# Tuning a minibinder against a universal stress protein

The target is a universal stress protein from Verrucomicrobiales.

Target sequence: MKSLPTPDLWQKILVPTDFSACAESAIHAAAALHQKSGAEILLLHVTEPAYQGLRVQTNDLHAQMRHEAESRLKKLAAEAFPNATSVRVLVKDGRPADVICQTAAVEKADAIIIPTHGHSGLKHALLGSVAEKVVRHAPCSVLVVRE

Starting minibinder: GLEEYKKAIKIVREILSILESGNVSPKEAEKFLKIFMKLAEKNPKLSALIRELMEILKEEGKVSEDLLQNMKFVARALLMSYEIAYEKAVEAAQ

The two are predicted to dock like this:
């Protein structure tokens, strides 16, 4: 049997998280890949703002949520990738699936690693709504990690 | 305490799951907003927002896409608040 050259795959991996238990499986998979290959890891959290037209101003609440998300994401990065040299933390606003796909395109990620489900964890569904949309619209390979 | 935080987190996650399905009746929305109000009683900004959403639901008599998205925003805000409180309580018990 002939030996084929092994191309360098997945040098930059986008790993979105909503901090759920389901997201831990995707983080663990990314950590294993990083350890094996030295791939750059982009940890992403997406904060979804309130819709406009409310009398109550939500900007302060959303800014607080962003700040707390950044702090939690930095802690997660340090815990999951303790000796890493190429892990970045990103917090972005918008609809999760859209922002995930846009970030993968802008960052030129080779792959996205996501769990089957997020916070909602509708266990009767085969794939959560965010994961489904990401698989459908992603500009790159998607690894869907089962719990 | 820890147990109360865990119960709040579980309840909010369950409600968020239902909200994300998109199939929410006005009666369900009213029930969820009442639960949110109880969970947000010590947070004046969230309480004010929840009261406005209750008014919108009563006035419109239906769960519009905007109302649904704003209920998800409240759920996510409550979830983060209680998760942080739970984490701090766990650390304090060390």
């Amino acid at each position: 049997m002939k030996s084929l050259p092994t191309p360098d795959l997945w040098q930059k991996i986008l790993v979105p998280t909503d901090f759920s238990a389901c997201a831990e499986s995707a983080i663990h998979a990314a950590a294993a890949l990083h350890q094996k290959s030295g791939a750059e890891i982009l940890l992403l959290h997406v904060t979804e703002p309130a819709y406009q037209g409310l009398r109550v101003q939500t900007n302060d609440l959303h800014a607080q949520m962003r700040h707390e998300a950044e702090s939690r994401l930095k802690k997660l990065a340090a815990e999951a990738f303790p000796n890493a040299t190429s892990v970045r933390v990103l917090v972005k606003d918008g609809r999760p699936a859209d922002v995930i796909c846009q970030t993968a395109a802008v960052e030129k990620a080779d792959a996205i690693i996501i769990p089957t489900h997020g916070h909602s964890g509708l266990k009767h569904a085969l794939l959560g709504s965010v994961a489904e949309k990401v698989v459908r619209h992603a500009p790159c390979s998607v690894l869907v990690v089962r719990e | 305490g820890l147990e109360e935080y865990k119960k709040a987190i579980k309840i909010v996650r369950e409600i968020l799951s239902i909200l994300e399905s998109g199939n929410v009746s006005p009666k369900e929305a009213e029930k969820f907003l009442k639960i949110f109000m109880k969970l947000a009683e010590k947070n004046p900004k969230l309480s004010a927002l929840i009261r406005e959403l209750m008014e919108i639901l009563k006035e419109e008599g239906k769960v519009s896409e905007d109302l649904l998205q704003n209920m998800k925003f409240v759920a996510r805000a409550l979830l983060m608040s209680y998760e942080i409180a739970y984490e701090k309580a766990v650390e304090a018990a060390q």

Every structure and binding outcome here is a computer prediction rather than a measurement.

## 1. What do Phe73 to Tyr and Glu83 to Arg do in the binder?

Prediction: Binding is essentially unchanged, so the starting sequence remains the working design. Tyr73 keeps phenylalanine's packing against the target's Pro49, Ala50, Thr58, Leu61, His62 and Met65, and adds hydrogen bonding to His62. Arg83 turns a salt bridge with the target's Arg72 into a meeting of like charges. A gain and a loss may be cancelling out.

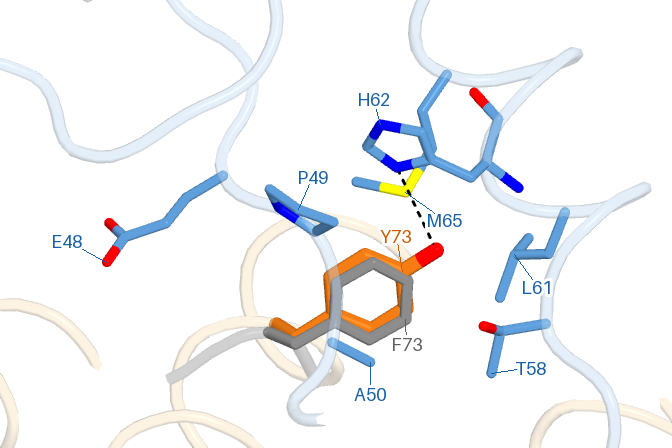
Phe73 to Tyr near the target's Pro49, His62 and Met65, with the old side chain gray, the new one orange and target residues blue. The close-ups each come from a single predicted structure, whose polar contacts are dashed; some don't hold up in repeat predictions, and the text doesn't count them.

## 2. How does the binder take Arg13 to His and Ala77 to Met?

Prediction: Binding holds level, and neither replacement is kept. His13 hydrogen bonds to the target's His119, which arginine only grazed. Met77 extends alanine's contact with the target's Met65 to Leu61, but the binder's Met80 loses Met65, perhaps offsetting the gain.

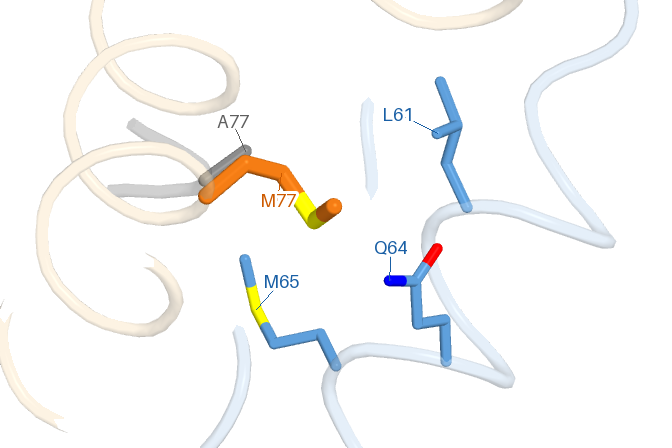
Ala77 to Met beside the target's Leu61, Gln64 and Met65.

## 3. What happens with Phe73 to Gln?

Prediction: This replacement is predicted to diminish binding and is dropped. Gln73 hydrogen bonds to the target's backbone at Glu48 and Pro49 but leaves the helix carrying Leu61, His62 and Met65. Polar bonds seem a poor substitute for a ring covering this largely nonpolar patch.

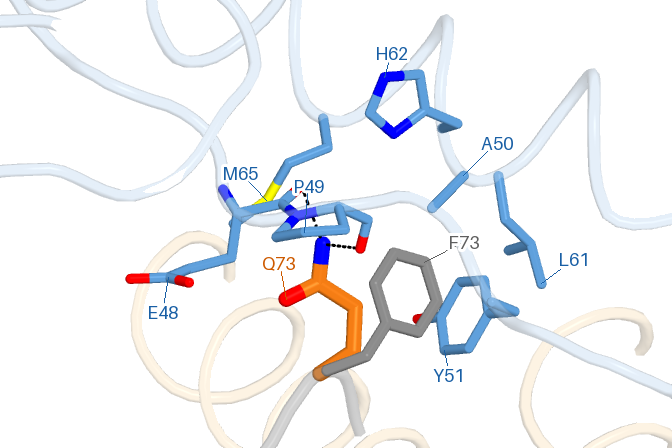
Phe73 to Gln among the target's Glu48, Pro49, Leu61 and Met65.

## 4. What does Glu52 to Trp do?

Prediction: The mutant is predicted to diminish binding sharply and is set aside. Glu52 lies along a target loop, packing on Leu54 and Arg55 and hydrogen bonding to the backbone of Arg55 and Val56. Tryptophan rests on the target's Gln57 instead. It cannot accept hydrogen bonds as a carboxylate does, which probably loosens the hold on this loop.

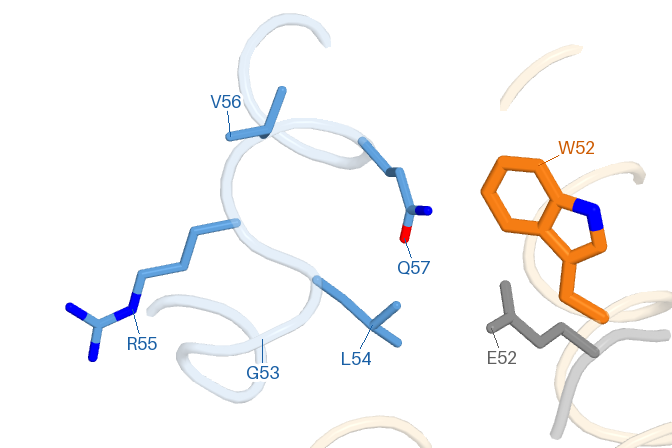
Glu52 to Trp at the target's Leu54, Arg55, Val56 and Gln57.

## 5. Does Lys45 to Asp matter?

Prediction: Binding hardly moves, and the working design stands. Lys45 forms a salt bridge with the target's Asp60 and leans on Leu61, whereas aspartate only brushes the target's Val56. That bridge apparently contributes little, as is common where water competes for charged groups.

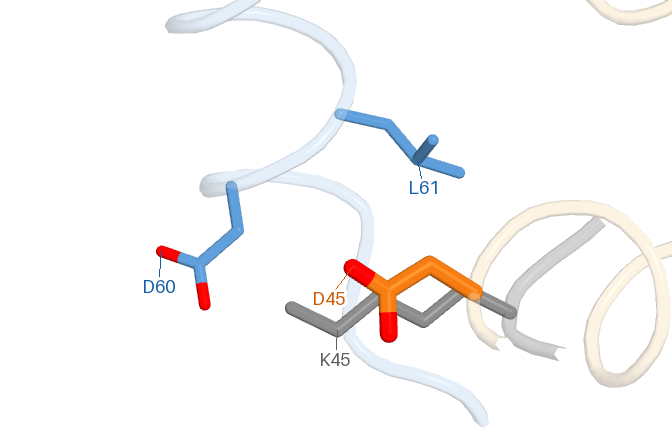
Lys45 to Asp near the target's Asp60 and Leu61.

## 6. What comes of Ala77 to Phe?

Prediction: Phenylalanine is predicted to boost binding, and this mutant becomes the working design. Alanine touches only the target's Met65, while the ring spans Leu61, Gln64 and Met65. Methionine also reached Leu61 in mutant 2 without a net gain, so the broad, rigid ring may cover this helix face more effectively.

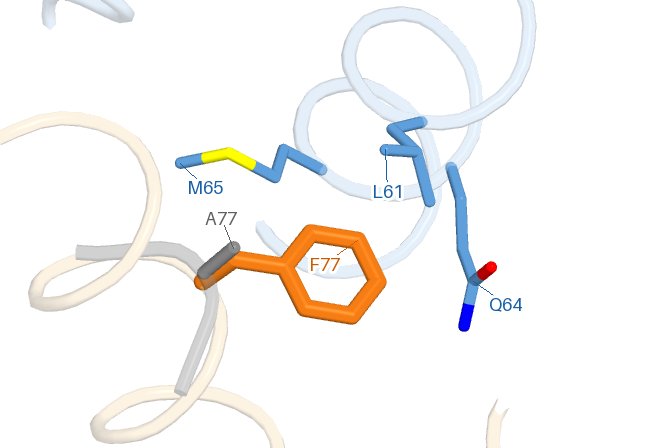
Ala77 to Phe against the target's Leu61, Gln64 and Met65.

## 7. How do Phe73 to Leu and Glu87 to Gln fare?

Prediction: Together they are predicted to diminish binding greatly, so both are discarded. Leu73 moves to the target's Glu48 and Tyr51, giving up phenylalanine's contacts with Pro49, Ala50, Leu61, His62 and Met65. Neutral Gln87 loses the salt bridge to the target's Arg72. Either loss could matter, and this mutant cannot separate them.

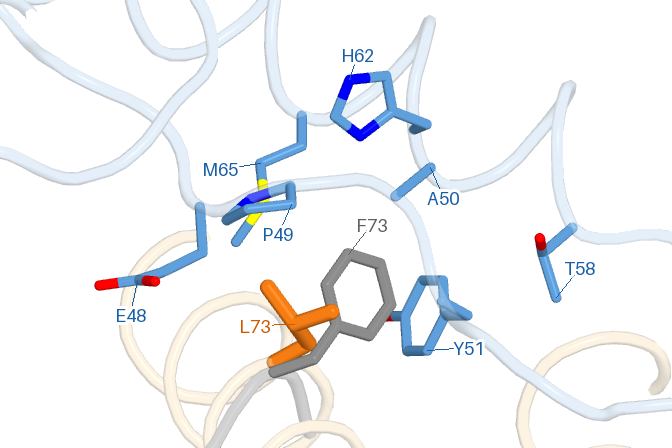
Phe73 to Leu among the target's Glu48, Tyr51, His62 and Met65.

## 8. What is the effect of Asn70 to Gln?

Prediction: The longer amide is predicted to diminish binding, and asparagine stays. Gln70 preserves both the packing on the target's Tyr51 and the hydrogen bond to its backbone, and also reaches Ala50 and Leu54. The contacts do not explain the decline.

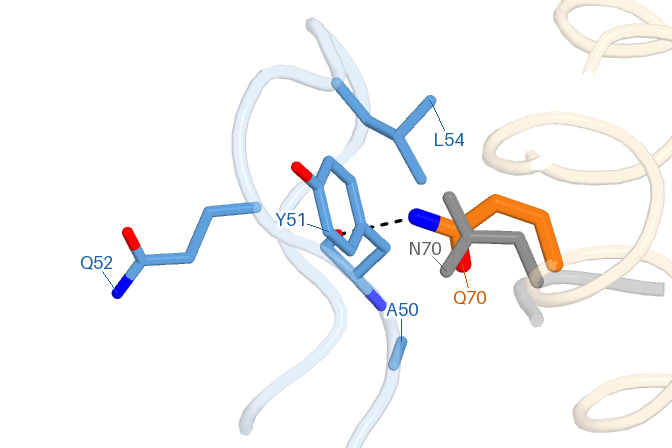
Asn70 to Gln beside the target's Ala50, Tyr51 and Leu54.

## 9. Does Glu20 to Lys make a difference?

Prediction: Binding stays about the same, and the replacement is not adopted. Glu20, in the binder's first helix, rests against the target's Ser120, while lysine finds no lasting partner. The binder's Leu16 also slips off the target's His119, suggesting that these contacts carry little weight.

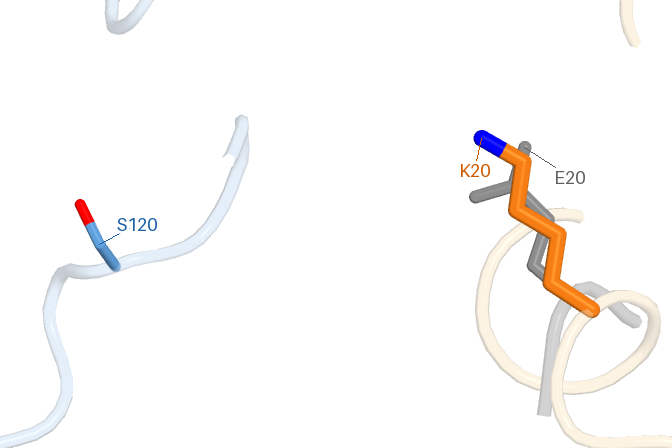
Glu20 to Lys near the target's Ser120.

## 10. What about Phe73 to His with Phe77 to Ile?

Prediction: This pair is predicted to diminish binding steeply and goes no further. His73 keeps the target's Pro49 and Ala50 and hydrogen bonds to the Glu48 backbone, but loses Leu61, His62 and Met65. Ile77 retains only the target's Met65. Shrinking both residues likely leaves the target helix poorly covered, though each one's share is unknown.

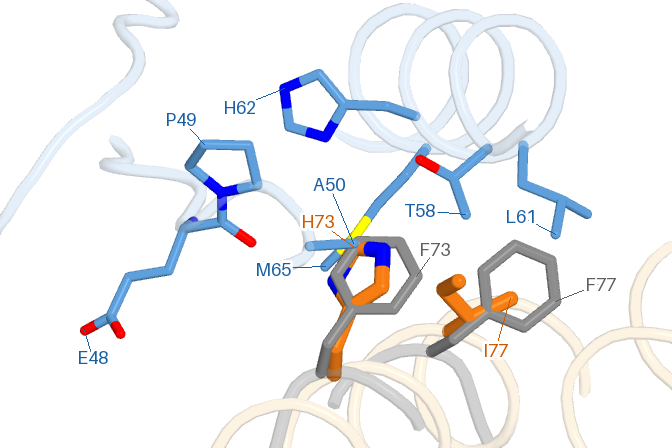
Phe73 to His and Phe77 to Ile near the target's Pro49, Leu61 and Met65.

## 11. What does Phe73 to Leu do alone?

Prediction: Even alone, it is predicted to diminish binding severely, so phenylalanine stays. Leu73 touches the target's Ala50, His62 and Met65 but misses Pro49 and Leu61. This replacement could therefore account for the drop in mutant 7. Being hydrophobic seems insufficient here without the reach and flat face of a six-membered ring.

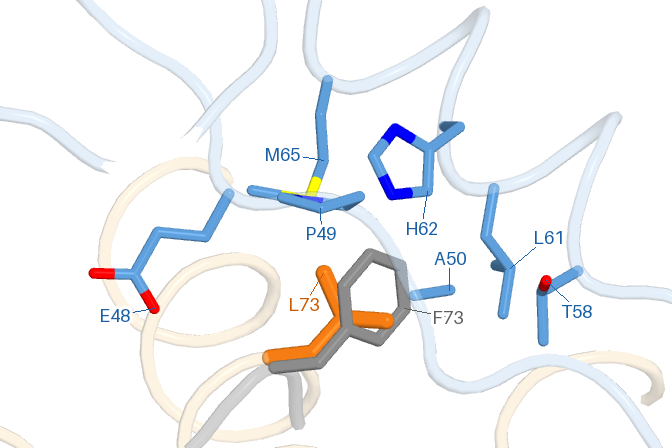
Phe73 to Leu among the target's Pro49, Ala50, Leu61, His62 and Met65.

## 12. How does Ile84 to Gln play out?

Prediction: There is no appreciable change in binding, and isoleucine is retained. Ile84 packs on the target's Glu68 and Arg72. Glutamine lets go of Arg72 but hydrogen bonds to Glu68, apparently an even trade on this charged surface.

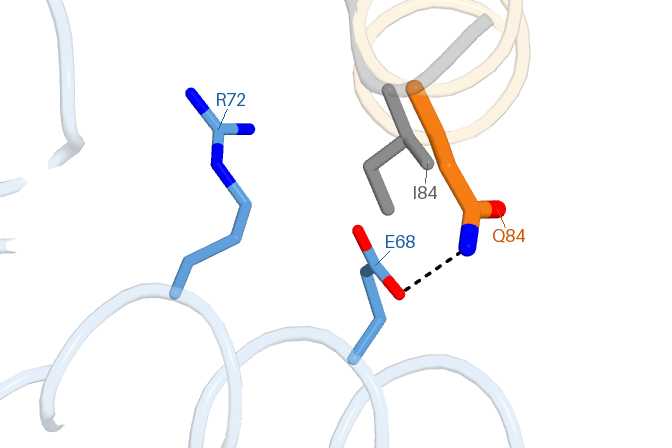
Ile84 to Gln beside the target's Glu68 and Arg72.

## 13. What follows from Gln69 to His and Met80 to Gln?

Prediction: The combination is predicted to boost binding and joins Phe77 in the working design. Gln69 touched only the target's Tyr51, whereas histidine also packs on Glu48 and Ala50 and hydrogen bonds to the Pro49 backbone. Gln80 swaps methionine's packing on the target's Phe19, Met65, Glu68 and Ala69 for hydrogen bonds to Glu68 and the Met65 backbone. Both plausibly suit their partly polar surroundings, but neither can be credited alone.

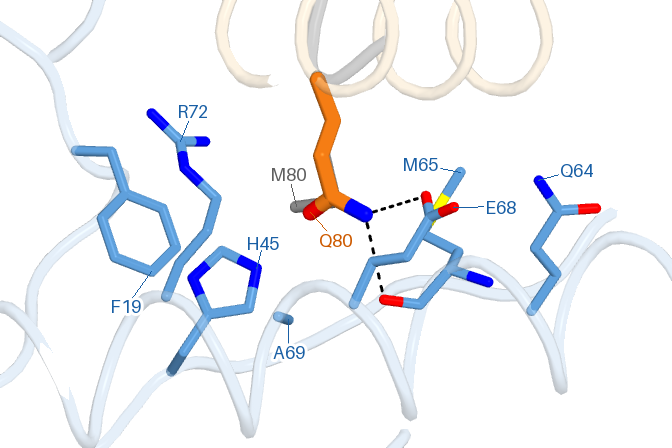
Met80 to Gln near the target's Phe19, Met65, Glu68 and Ala69.

## 14. Where do Leu49 to Arg and Leu53 to Val lead?

Prediction: They are predicted to diminish binding substantially and are not kept. Arg49 leaves the target's Thr58 for Val56 and Leu61, a hydrogen bond to the Gln57 backbone and a salt bridge with Asp60. Val53 packs on the target's Val56, where leucine skimmed Leu54. Meanwhile, the binder's Glu52 loses its packing on the target's Leu54 and Arg55 and its bond to the Arg55 backbone, which may outweigh the additions.

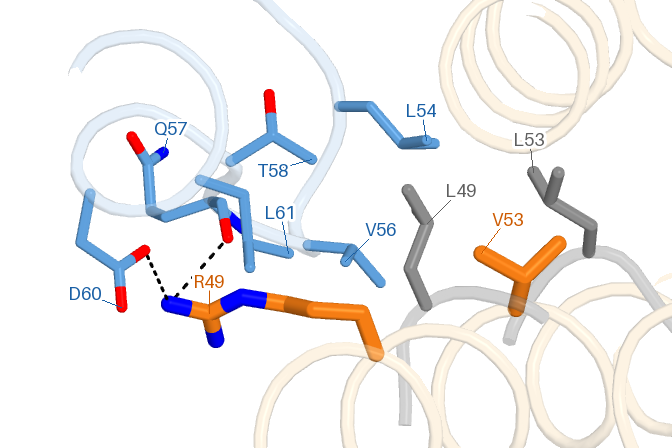
Leu49 to Arg and Leu53 to Val near the target's Val56, Thr58 and Asp60.

## 15. What changes with Ala48 to Leu?

Prediction: Binding is much as before, and the working design keeps alanine. Both side chains make only glancing contact with the target's Val56, so the extra bulk seems to find little to pack against.

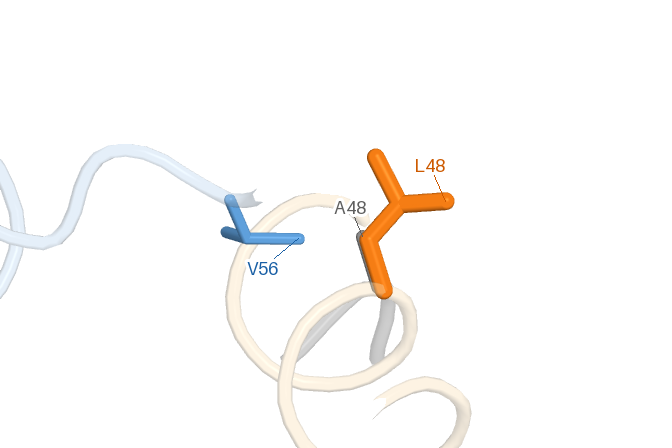
Ala48 to Leu near the target's Val56.

## 16. What results from Glu52 to Trp plus Ser81 to Asn?

Prediction: A large drop in binding is expected, and neither replacement carries forward. Trp52 keeps contact with the target's Leu54 but forfeits the Arg55 salt bridge and the backbone bonds to Arg55 and Val56. Asn81 grazes the target's Gln64 and Glu68, where serine had no stable contact. Given mutant 4, tryptophan is the likelier cause.

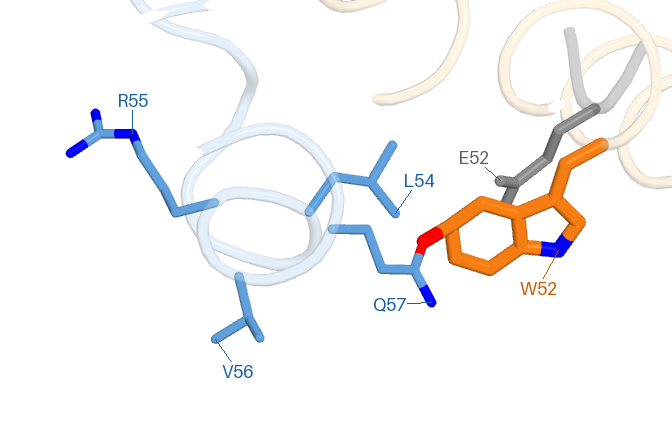
Glu52 to Trp at the target's Leu54, Arg55 and Val56.

## 17. How do His69 to Arg and Gln80 to Met compare?

Prediction: These replacements are predicted to diminish binding and are left out. Arg69 touches only the target's Tyr51, losing histidine's contacts with Glu48, Pro49 and Ala50. Met80 packs on the target's Met65 and Glu68 without glutamine's hydrogen bonds. This supports the pair from mutant 13, again without showing which partner matters more.

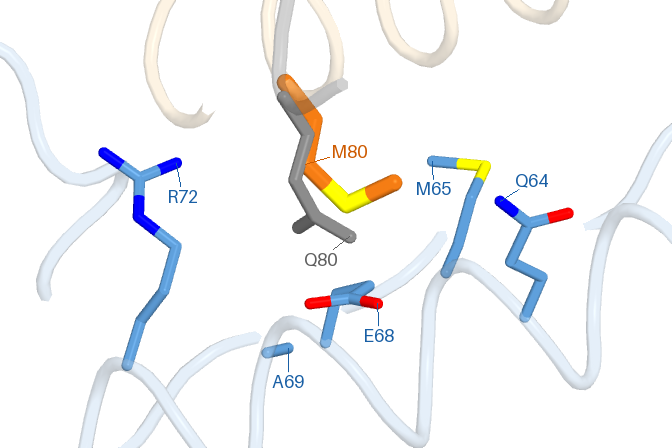
Gln80 to Met beside the target's Met65 and Glu68.

## What does this target want from a binder?

The best design is mutant 13, which combines Gln69 to His, Ala77 to Phe and Met80 to Gln and is predicted to bind better than the starting sequence.

Final minibinder: GLEEYKKAIKIVREILSILESGNVSPKEAEKFLKIFMKLAEKNPKLSALIRELMEILKEEGKVSEDLLHNMKFVARFLLQSYEIAYEKAVEAAQ

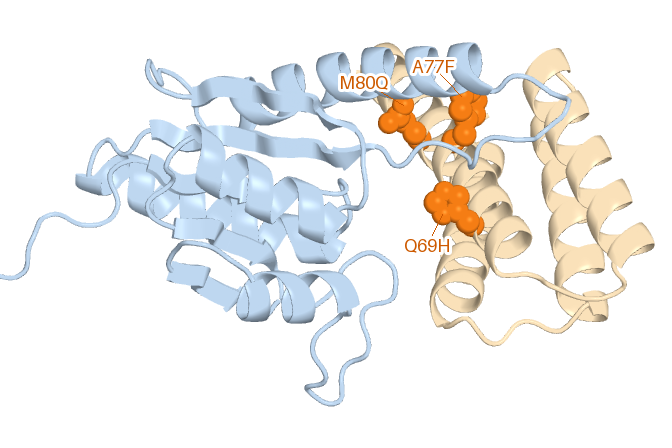
The final complex, with the target pale blue, the binder pale orange and side chains that differ from the start as orange spheres.

The predictions favor phenylalanines at binder positions 73 and 77, covering the target's Leu61 and Met65, with Phe73 also reaching the Pro49 loop. Tyrosine at 73 appears tolerated, though it was tried only alongside another replacement. Around this core, they favor polar groups that meet the target's backbone: Glu52 at the Arg55 loop, Asn70 at Tyr51, and His69 together with Gln80. Binder positions 20, 45, 48 and 84 look more forgiving.

The predictions argue against leucine or glutamine at binder position 73, tryptophan at 52 and glutamine at 70. They also disfavor His73 with Ile77, Arg49 with Val53, and Arg69 with Met80. New contacts seem to be worth little if they cost the aromatic packing or Glu52's hold on the target loop.